Student: Which surface does this binder cover? The target is an HTH marR-type domain-containing protein from Thermanaerothrix, with this sequence: MTADLEHCVQEVVDVVMGVSRVIRSQMRRHRDPRMSVPQFRALIFIRRQMASVSDLAEHLGLTRPTTTALVDKLVRMGWVERVGDARDRRRVRLRLTQAGEAILAAAQARTQTYFLSLLAGLSPSERDCVLQAMQILRRSVLTEAPEVPSRIEGEVA

The starting design is a 65-residue minibinder: MNPYFRARFITVAVHYATRGAFIRRRYRDGKITRREARRLLRRSRRNKRADFADTAQDLRDHLAA

Backbone model:
Amino acid sequence: MTADLEHCVQEVVDVVMGVSRVIRSQMRRHRDPRMSVPQFRALIFIRRQMASVSDLAEHLGLTRPTTTALVDKLVRMGWVERVGDARDRRRVRLRLTQAGEAILAAAQARTQTYFLSLLAGLSPSERDCVLQAMQILRRSVLTEAPEVPSRIEGEVA
Amino acid sequence: MNPYFRARFITVAVHYATRGAFIRRRYRDGKITRREARRLLRRSRRNKRADFADTAQDLRDHLAA
Repeated sequence: MTADLEHCVQEVVDVVMGVSRVIRSQMRRHRDPRMSVPQFRALIFIRRQMASVSDLAEHLGLTRPTTTALVDKLVRMGWVERVGDARDRRRVRLRLTQAGEAILAAAQARTQTYFLSLLAGLSPSERDCVLQAMQILRRSVLTEAPEVPSRIEGEVA
Repeated sequence: MNPYFRARFITVAVHYATRGAFIRRRYRDGKITRREARRLLRRSRRNKRADFADTAQDLRDHLAA
């Protein structure tokens, strides 16, 4: 059965890439109409980590002045706040406000509703199959912490 | 073009080149019929067009802000 491992990998990559495109497109479509695409992308990035403006500029592929202006708009809209670092007041981090979190959650909820409609025709067994496949992918691909090589390789550092 | 979007276009191109080569190899190796290979290649080309179009639209929206 390992003869089909390459086939399995190819299907996973192809399907995940397609599903990711649909999610990205729907999230973009369902974002708050007051929010531009780079602002939306910024909120998602800031939600995932305590980013600096420099981190955000790199992620967005924008200059720092452009990114600073974008952040100023997000703060003015009430979606983002600047937080000082207790050890270095020159190090400013970005955090979503409760309103910023709510705006992203709304787009996510509308995107989930769209996927409910796409998957509504699955039989119960098809749903279970998809769930099992996703559980396998999560444990195989989305490892939360790296595992140290096993005792087979020894522990001599 | 900014490096983030350049990388995304390259990723799409590489993915579908790899996918196409894989489908053709499966046909060559007798794993799928000629009819099935044609169907999969047509679907792959359709998906490539969709991914490029989405990436292009995303870039346009990114620049329009």

Tutor: Its two helices cover a mostly helical surface, running from the target's acidic E6, E11 and D14, past M17, to its basic R21, R24, R28 and R41. The structures here are computed, so every effect on binding is a prediction rather than a measurement. Each round makes substitutions in the parent sequence, the best binder so far, and is compared with it.

Student: Round 1 makes H15Y, R25D and A50Y. In the binder's first helix, H15 lies against target V13, D14 and M17 and hydrogen-bonds to D14, while R25 pairs with target E6. In the second, A50 grazes target R21. What happens?

Tutor: The variant comes out far behind in the prediction, with no reliable placement on the target. Losing the histidine's bond and putting an acid beside target E6 could both hurt, but their effects can't be separated.

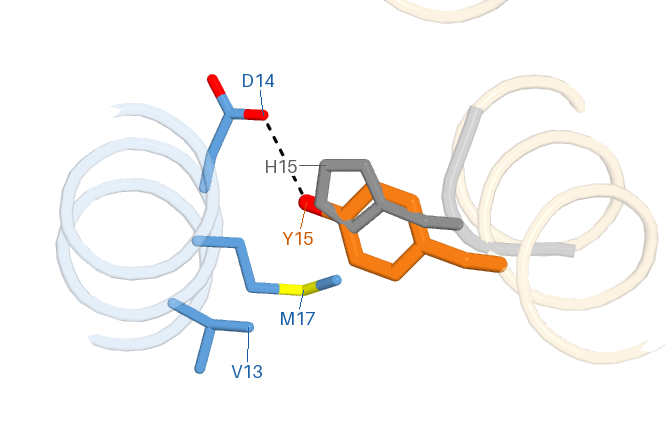
H15Y is shown with the old side chain in gray, the new one in orange, and target V13, D14 and M17 in blue. In every panel, a dashed line is a polar contact in that particular model; only those that persist from model to model count as bonds in the text.

Student: Round 2 is D51Y, in the second helix, where the aspartate forms a salt bridge with target R21.

Tutor: This is predicted to stabilize the complex, and D51Y joins the parent sequence. The tyrosine rests against target M17 and R21 and hydrogen-bonds to R24. Binder D54 trades its salt bridge with target R24 for a hydrogen bond to S25. The ring probably helps by covering nonpolar surface that aspartate cannot reach.

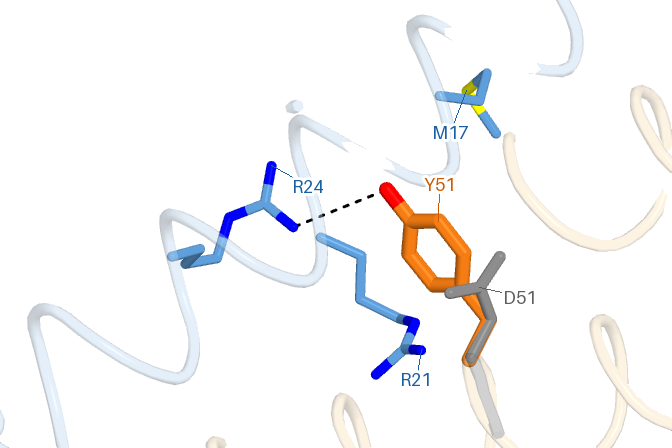
D51Y is shown with target M17, R21 and R24.

Student: Round 3 combines K48R, at a position with no steady target contact, and Y51D, which removes that ring from target M17, R21 and R24.

Tutor: By the model, this version is less likely to bind, so Y51 stays. The aspartate touches only target R21, and binder R48 makes no lasting contact. Loss of the ring is the likelier cause.

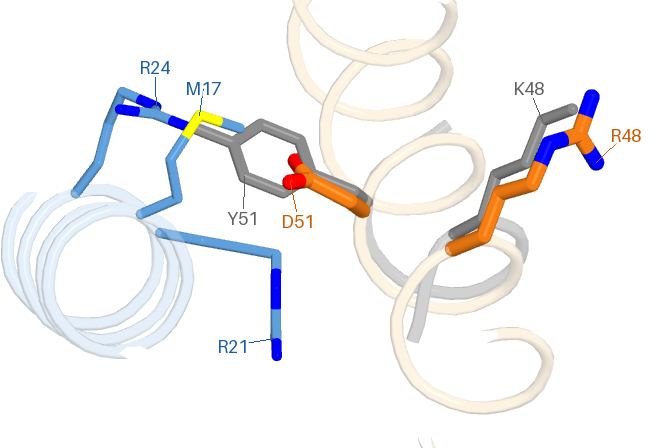
Y51D and K48R appear with target M17, R21 and R24.

Student: What about T18I in round 4? This first-helix threonine only brushes target Q10.

Tutor: It falls far behind in the prediction. Isoleucine brushes target Q10 just as lightly, so the contacts don't explain the drop.

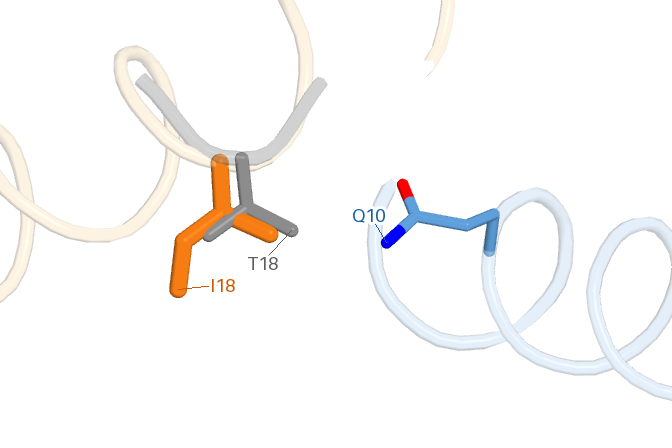
T18I is shown beside target Q10.

Student: Round 5 brings A7V, R19E and A50M. Binder A7 has no steady partner, A50 grazes target R21, and R19, in the first helix, forms salt bridges with target E11 and D14.

Tutor: The model finds it much less likely to bind and gives no dependable arrangement for the complex. Repulsion between the new glutamate and those two target acids is a plausible cause, though the other substitutions may contribute.

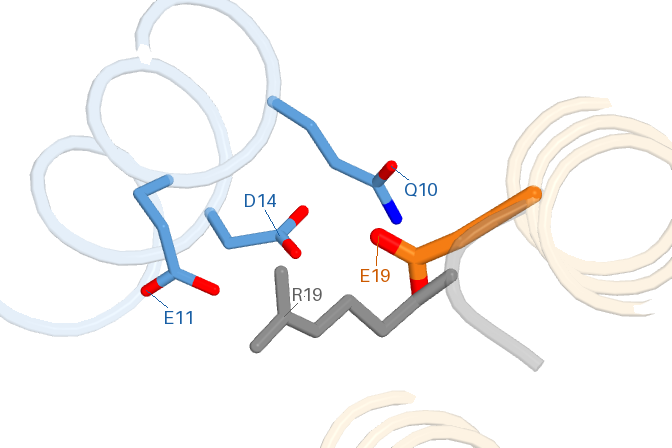
R19E appears with target Q10, E11 and D14.

Student: Round 6 is D58Q alone. This second-helix aspartate bridges to target R28 and R41.

Tutor: It is predicted to destabilize the complex greatly, and the binder's placement becomes uncertain. Glutamine can hydrogen-bond but is neutral and longer, which suggests that these arginines favor a compact, negatively charged partner.

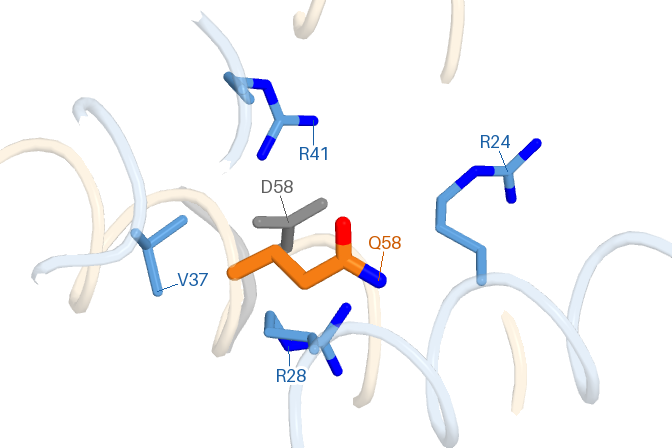
D58Q, laid onto the parent sequence's pose, is shown with target R24, R28, V37 and R41.

Student: Round 7 makes Y4F, F5Y and R19G. Binder Y4 lightly touches target R41, H59 and A157, F5 grazes target R41, and R19 pairs with target E11 and D14.

Tutor: The prediction puts it far behind. Binder F4 settles against target R41, Y5 skims target V37 and R41, and G19 only grazes target Q10. Binder R26 gains a salt bridge to target D4, but D58 loses its bridge to target R41, and H62 its bond to the target's L60 backbone. The lost salt bridges may matter, as may glycine's tendency to loosen helices.

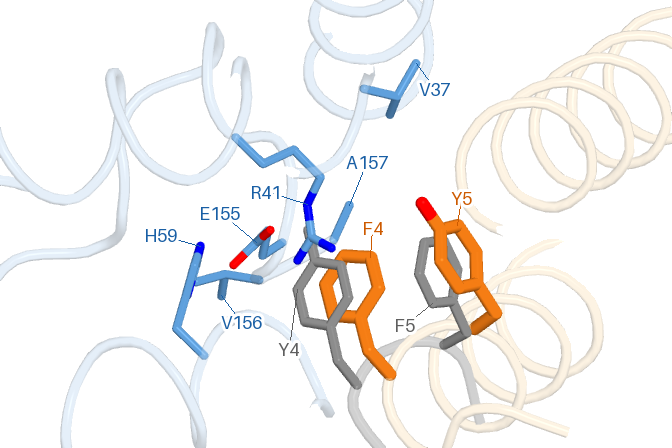
Y4F and F5Y appear with target residues including V37, R41, H59 and A157.

Student: Round 8 pairs R8D with R19N. Binder R8, in the first helix, leans on target R24, near the like charges of R24 and R41. Binder R19 again starts beside its two acids.

Tutor: This pair is far less likely to bind, by the model. Binder D8 scarcely reaches target R24, and N19 scarcely reaches target Q10. Any relief from repulsion at position 8 seems outweighed by the lost salt bridges.

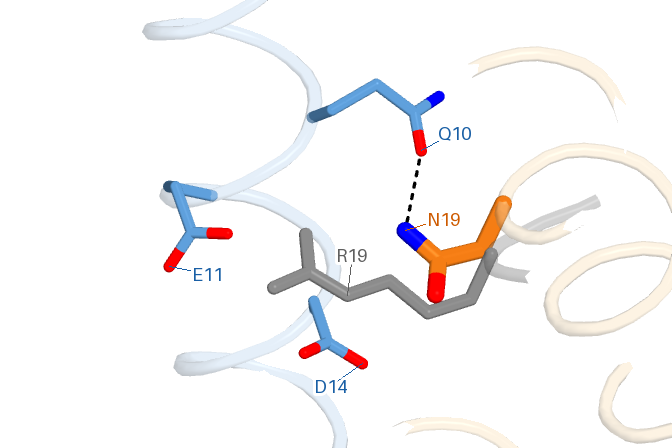
R19N is shown with target Q10, E11 and D14.

Student: Round 9 has F5L, where the ring grazes target R41, and R19K, facing target E11 and D14. How does it fare?

Tutor: It comes out behind in the prediction. Leucine still grazes target R41, and lysine keeps both salt bridges, so the contacts offer little explanation. Arginine's broader charged group may suit the acids better, but F5L could also be responsible.

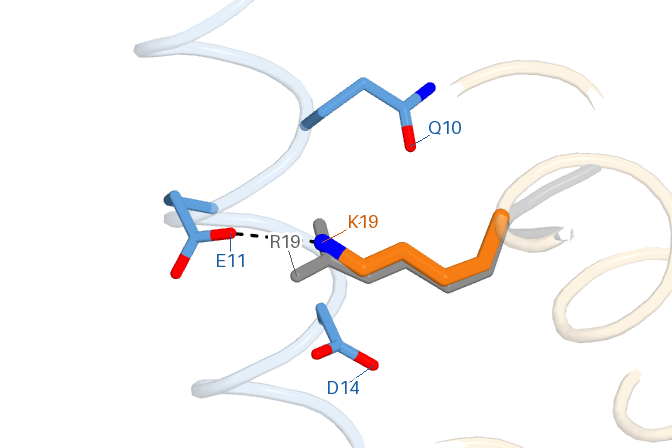
R19K appears beside target Q10, E11 and D14.

Student: Round 10 makes A7R in the first helix and R43E in the second. Neither original residue has a steady target contact.

Tutor: The pair comes out ahead in the prediction, and both enter the parent sequence. Neither new side chain holds on to the target, so contacts don't account for the gain, and neither substitution can take the credit alone.

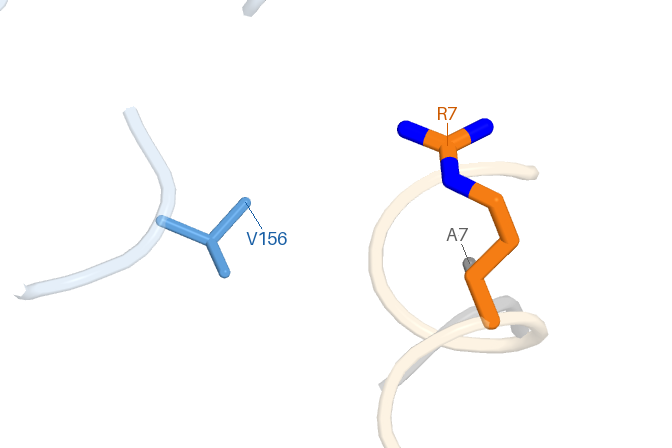
A7R is shown with target V156.

Student: Round 11 combines T11I, T18I and A56G. Binder T11 and A56 lack steady target partners, and T18 brushes target Q10.

Tutor: Together they are predicted to destabilize the complex greatly. Contacts at those positions are unchanged, though binder D61 loses its salt bridge to target R28. T18I is a suspect, given its earlier result alone, and glycine may weaken the second helix.

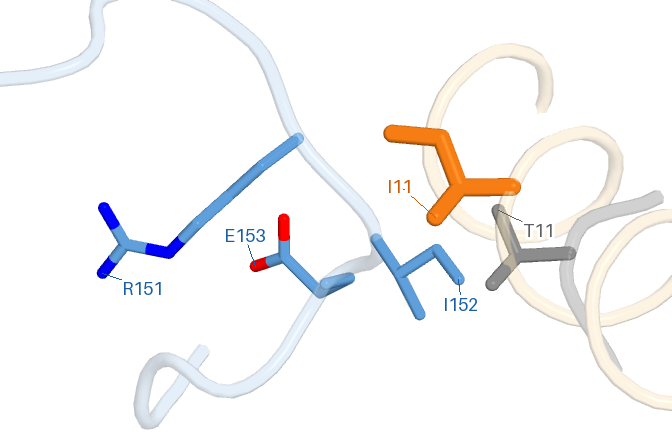
T11I appears with target R151, I152 and E153.

Student: Round 12 tries R8Q and R19I, replacing the arginine against target R24 and the one bridging target E11 and D14.

Tutor: Binding is less likely, by the model. Binder Q8 has no lasting contact, and I19 rests on target D14 without salt bridges. Binder D61 also loses its bridge to target R28. The missing charge at position 19 probably contributes.

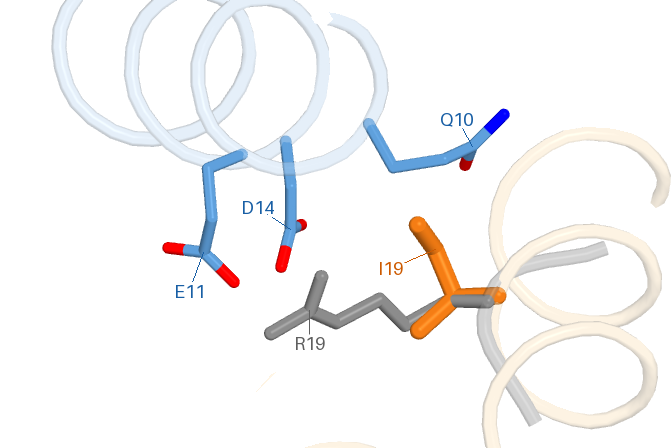
R19I is shown with target Q10, E11 and D14.

Student: Round 13 makes R8V, F9Y and T11I, all in the first helix. Binder R8 sits near target R24 and R41, while F9 and T11 have no steady target contacts.

Tutor: This set is more likely to bind, by the model, and all three pass into the parent sequence. Binder V8 and Y9 make no steady contact, I11 grazes target M17, and neighboring V12 now nestles against that methionine. Less repulsion and more nonpolar contact may both help, though no substitution is isolated. Binder D61's bridge to target R28 disappears here too, so it seems dispensable.

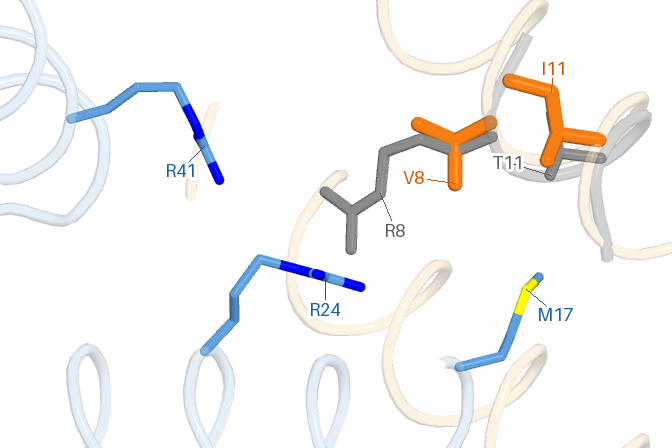
R8V and T11I appear with target M17, R24 and R41.

Student: Round 14 is Y51F. The tyrosine lies against target M17 and R21 and hydrogen-bonds to R24. Does its hydroxyl matter?

Tutor: The two come out about level in the prediction, and the parent sequence keeps Y51. Phenylalanine retains the packing on target M17 and R21, although the hydrogen bond goes, as does binder V12's contact with target M17. The ring appears to supply most of this position's benefit.

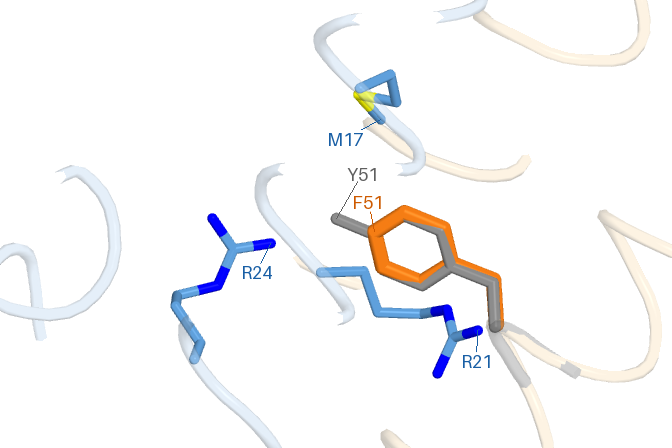
Y51F is shown with target M17, R21 and R24.

Student: Round 15 is H15K, replacing the histidine that touches target V13, D14 and M17 and hydrogen-bonds to D14.

Tutor: It lands far behind in the prediction. Lysine keeps only the contact with target M17 and, despite its charge, forms no salt bridge to D14. Histidine's compact shape and bonding geometry probably suit this spot, which would also fit the round containing H15Y.

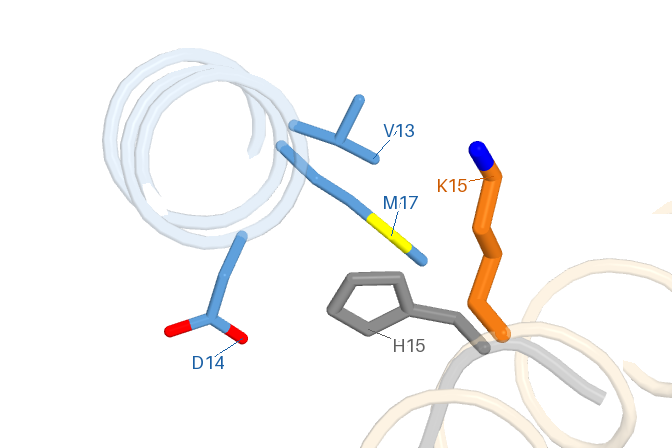
H15K appears with target V13, D14 and M17.

Student: Round 16 makes F22P, D58N and A65L. Binder F22 lies on target E6, H7 and Q10, D58 pairs with target R28 and R41, and the terminal A65 touches target P38.

Tutor: The model makes this variant much less likely to bind and cannot place it reliably. Proline may disrupt the first helix while removing an aromatic contact, and asparagine removes the charge at 58, as glutamine did. The blame can't be divided among the three.

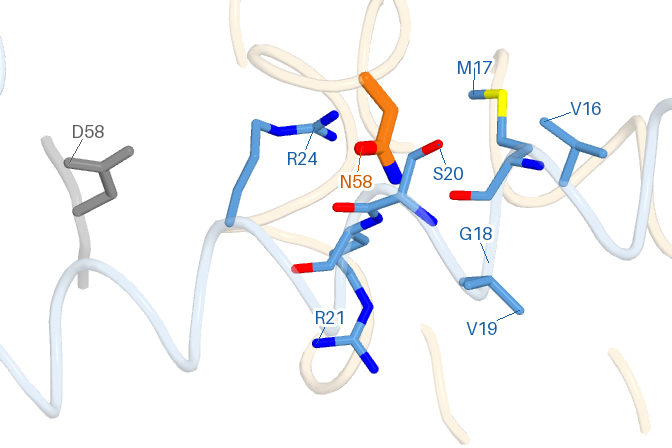
D58N, laid onto the parent sequence's pose, is shown with target residues including M17, R21 and R24.

Student: Which design is best overall?

Tutor: The one from round 13, carrying A7R, R8V, F9Y, T11I, R43E and D51Y. It comes out far ahead of the start in the prediction, with a confidently modeled interface. Its sequence is: MNPYFRRVYIIVAVHYATRGAFIRRRYRDGKITRREARRLLRESRRNKRAYFADTAQDLRDHLAA

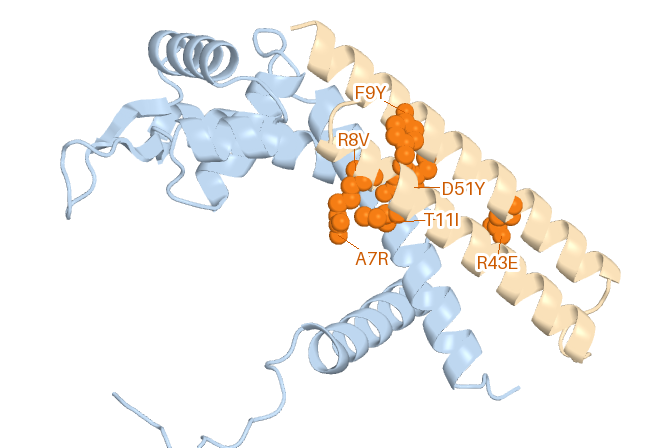
The whole final complex is shown with the target in pale blue, the binder in pale orange, and side chains that differ from the start as orange spheres.

Student: What does this target want from a binder?

Tutor: The predictions favor complementary charges on either side of a nonpolar center. Single substitutions support an aromatic ring at binder position 51 against target M17 and R21, histidine at 15 against target V13, D14 and M17, and aspartate at 58 between target R28 and R41. Arginine at binder position 19 also looks favored beside target E11 and D14, although it is never changed alone.

Binder F22 and R25 cover the region around target E6, D54 pairs with target R28, and H62 bonds to target R41 and the L60 backbone, but their individual worth is untested. A neutral residue at binder position 8 and nonpolar ones at 11 and 12 may help. The predictions argue against removing the charges at 19 and 58, replacing H15 with lysine, or putting isoleucine at 18, even though that position hardly meets the target.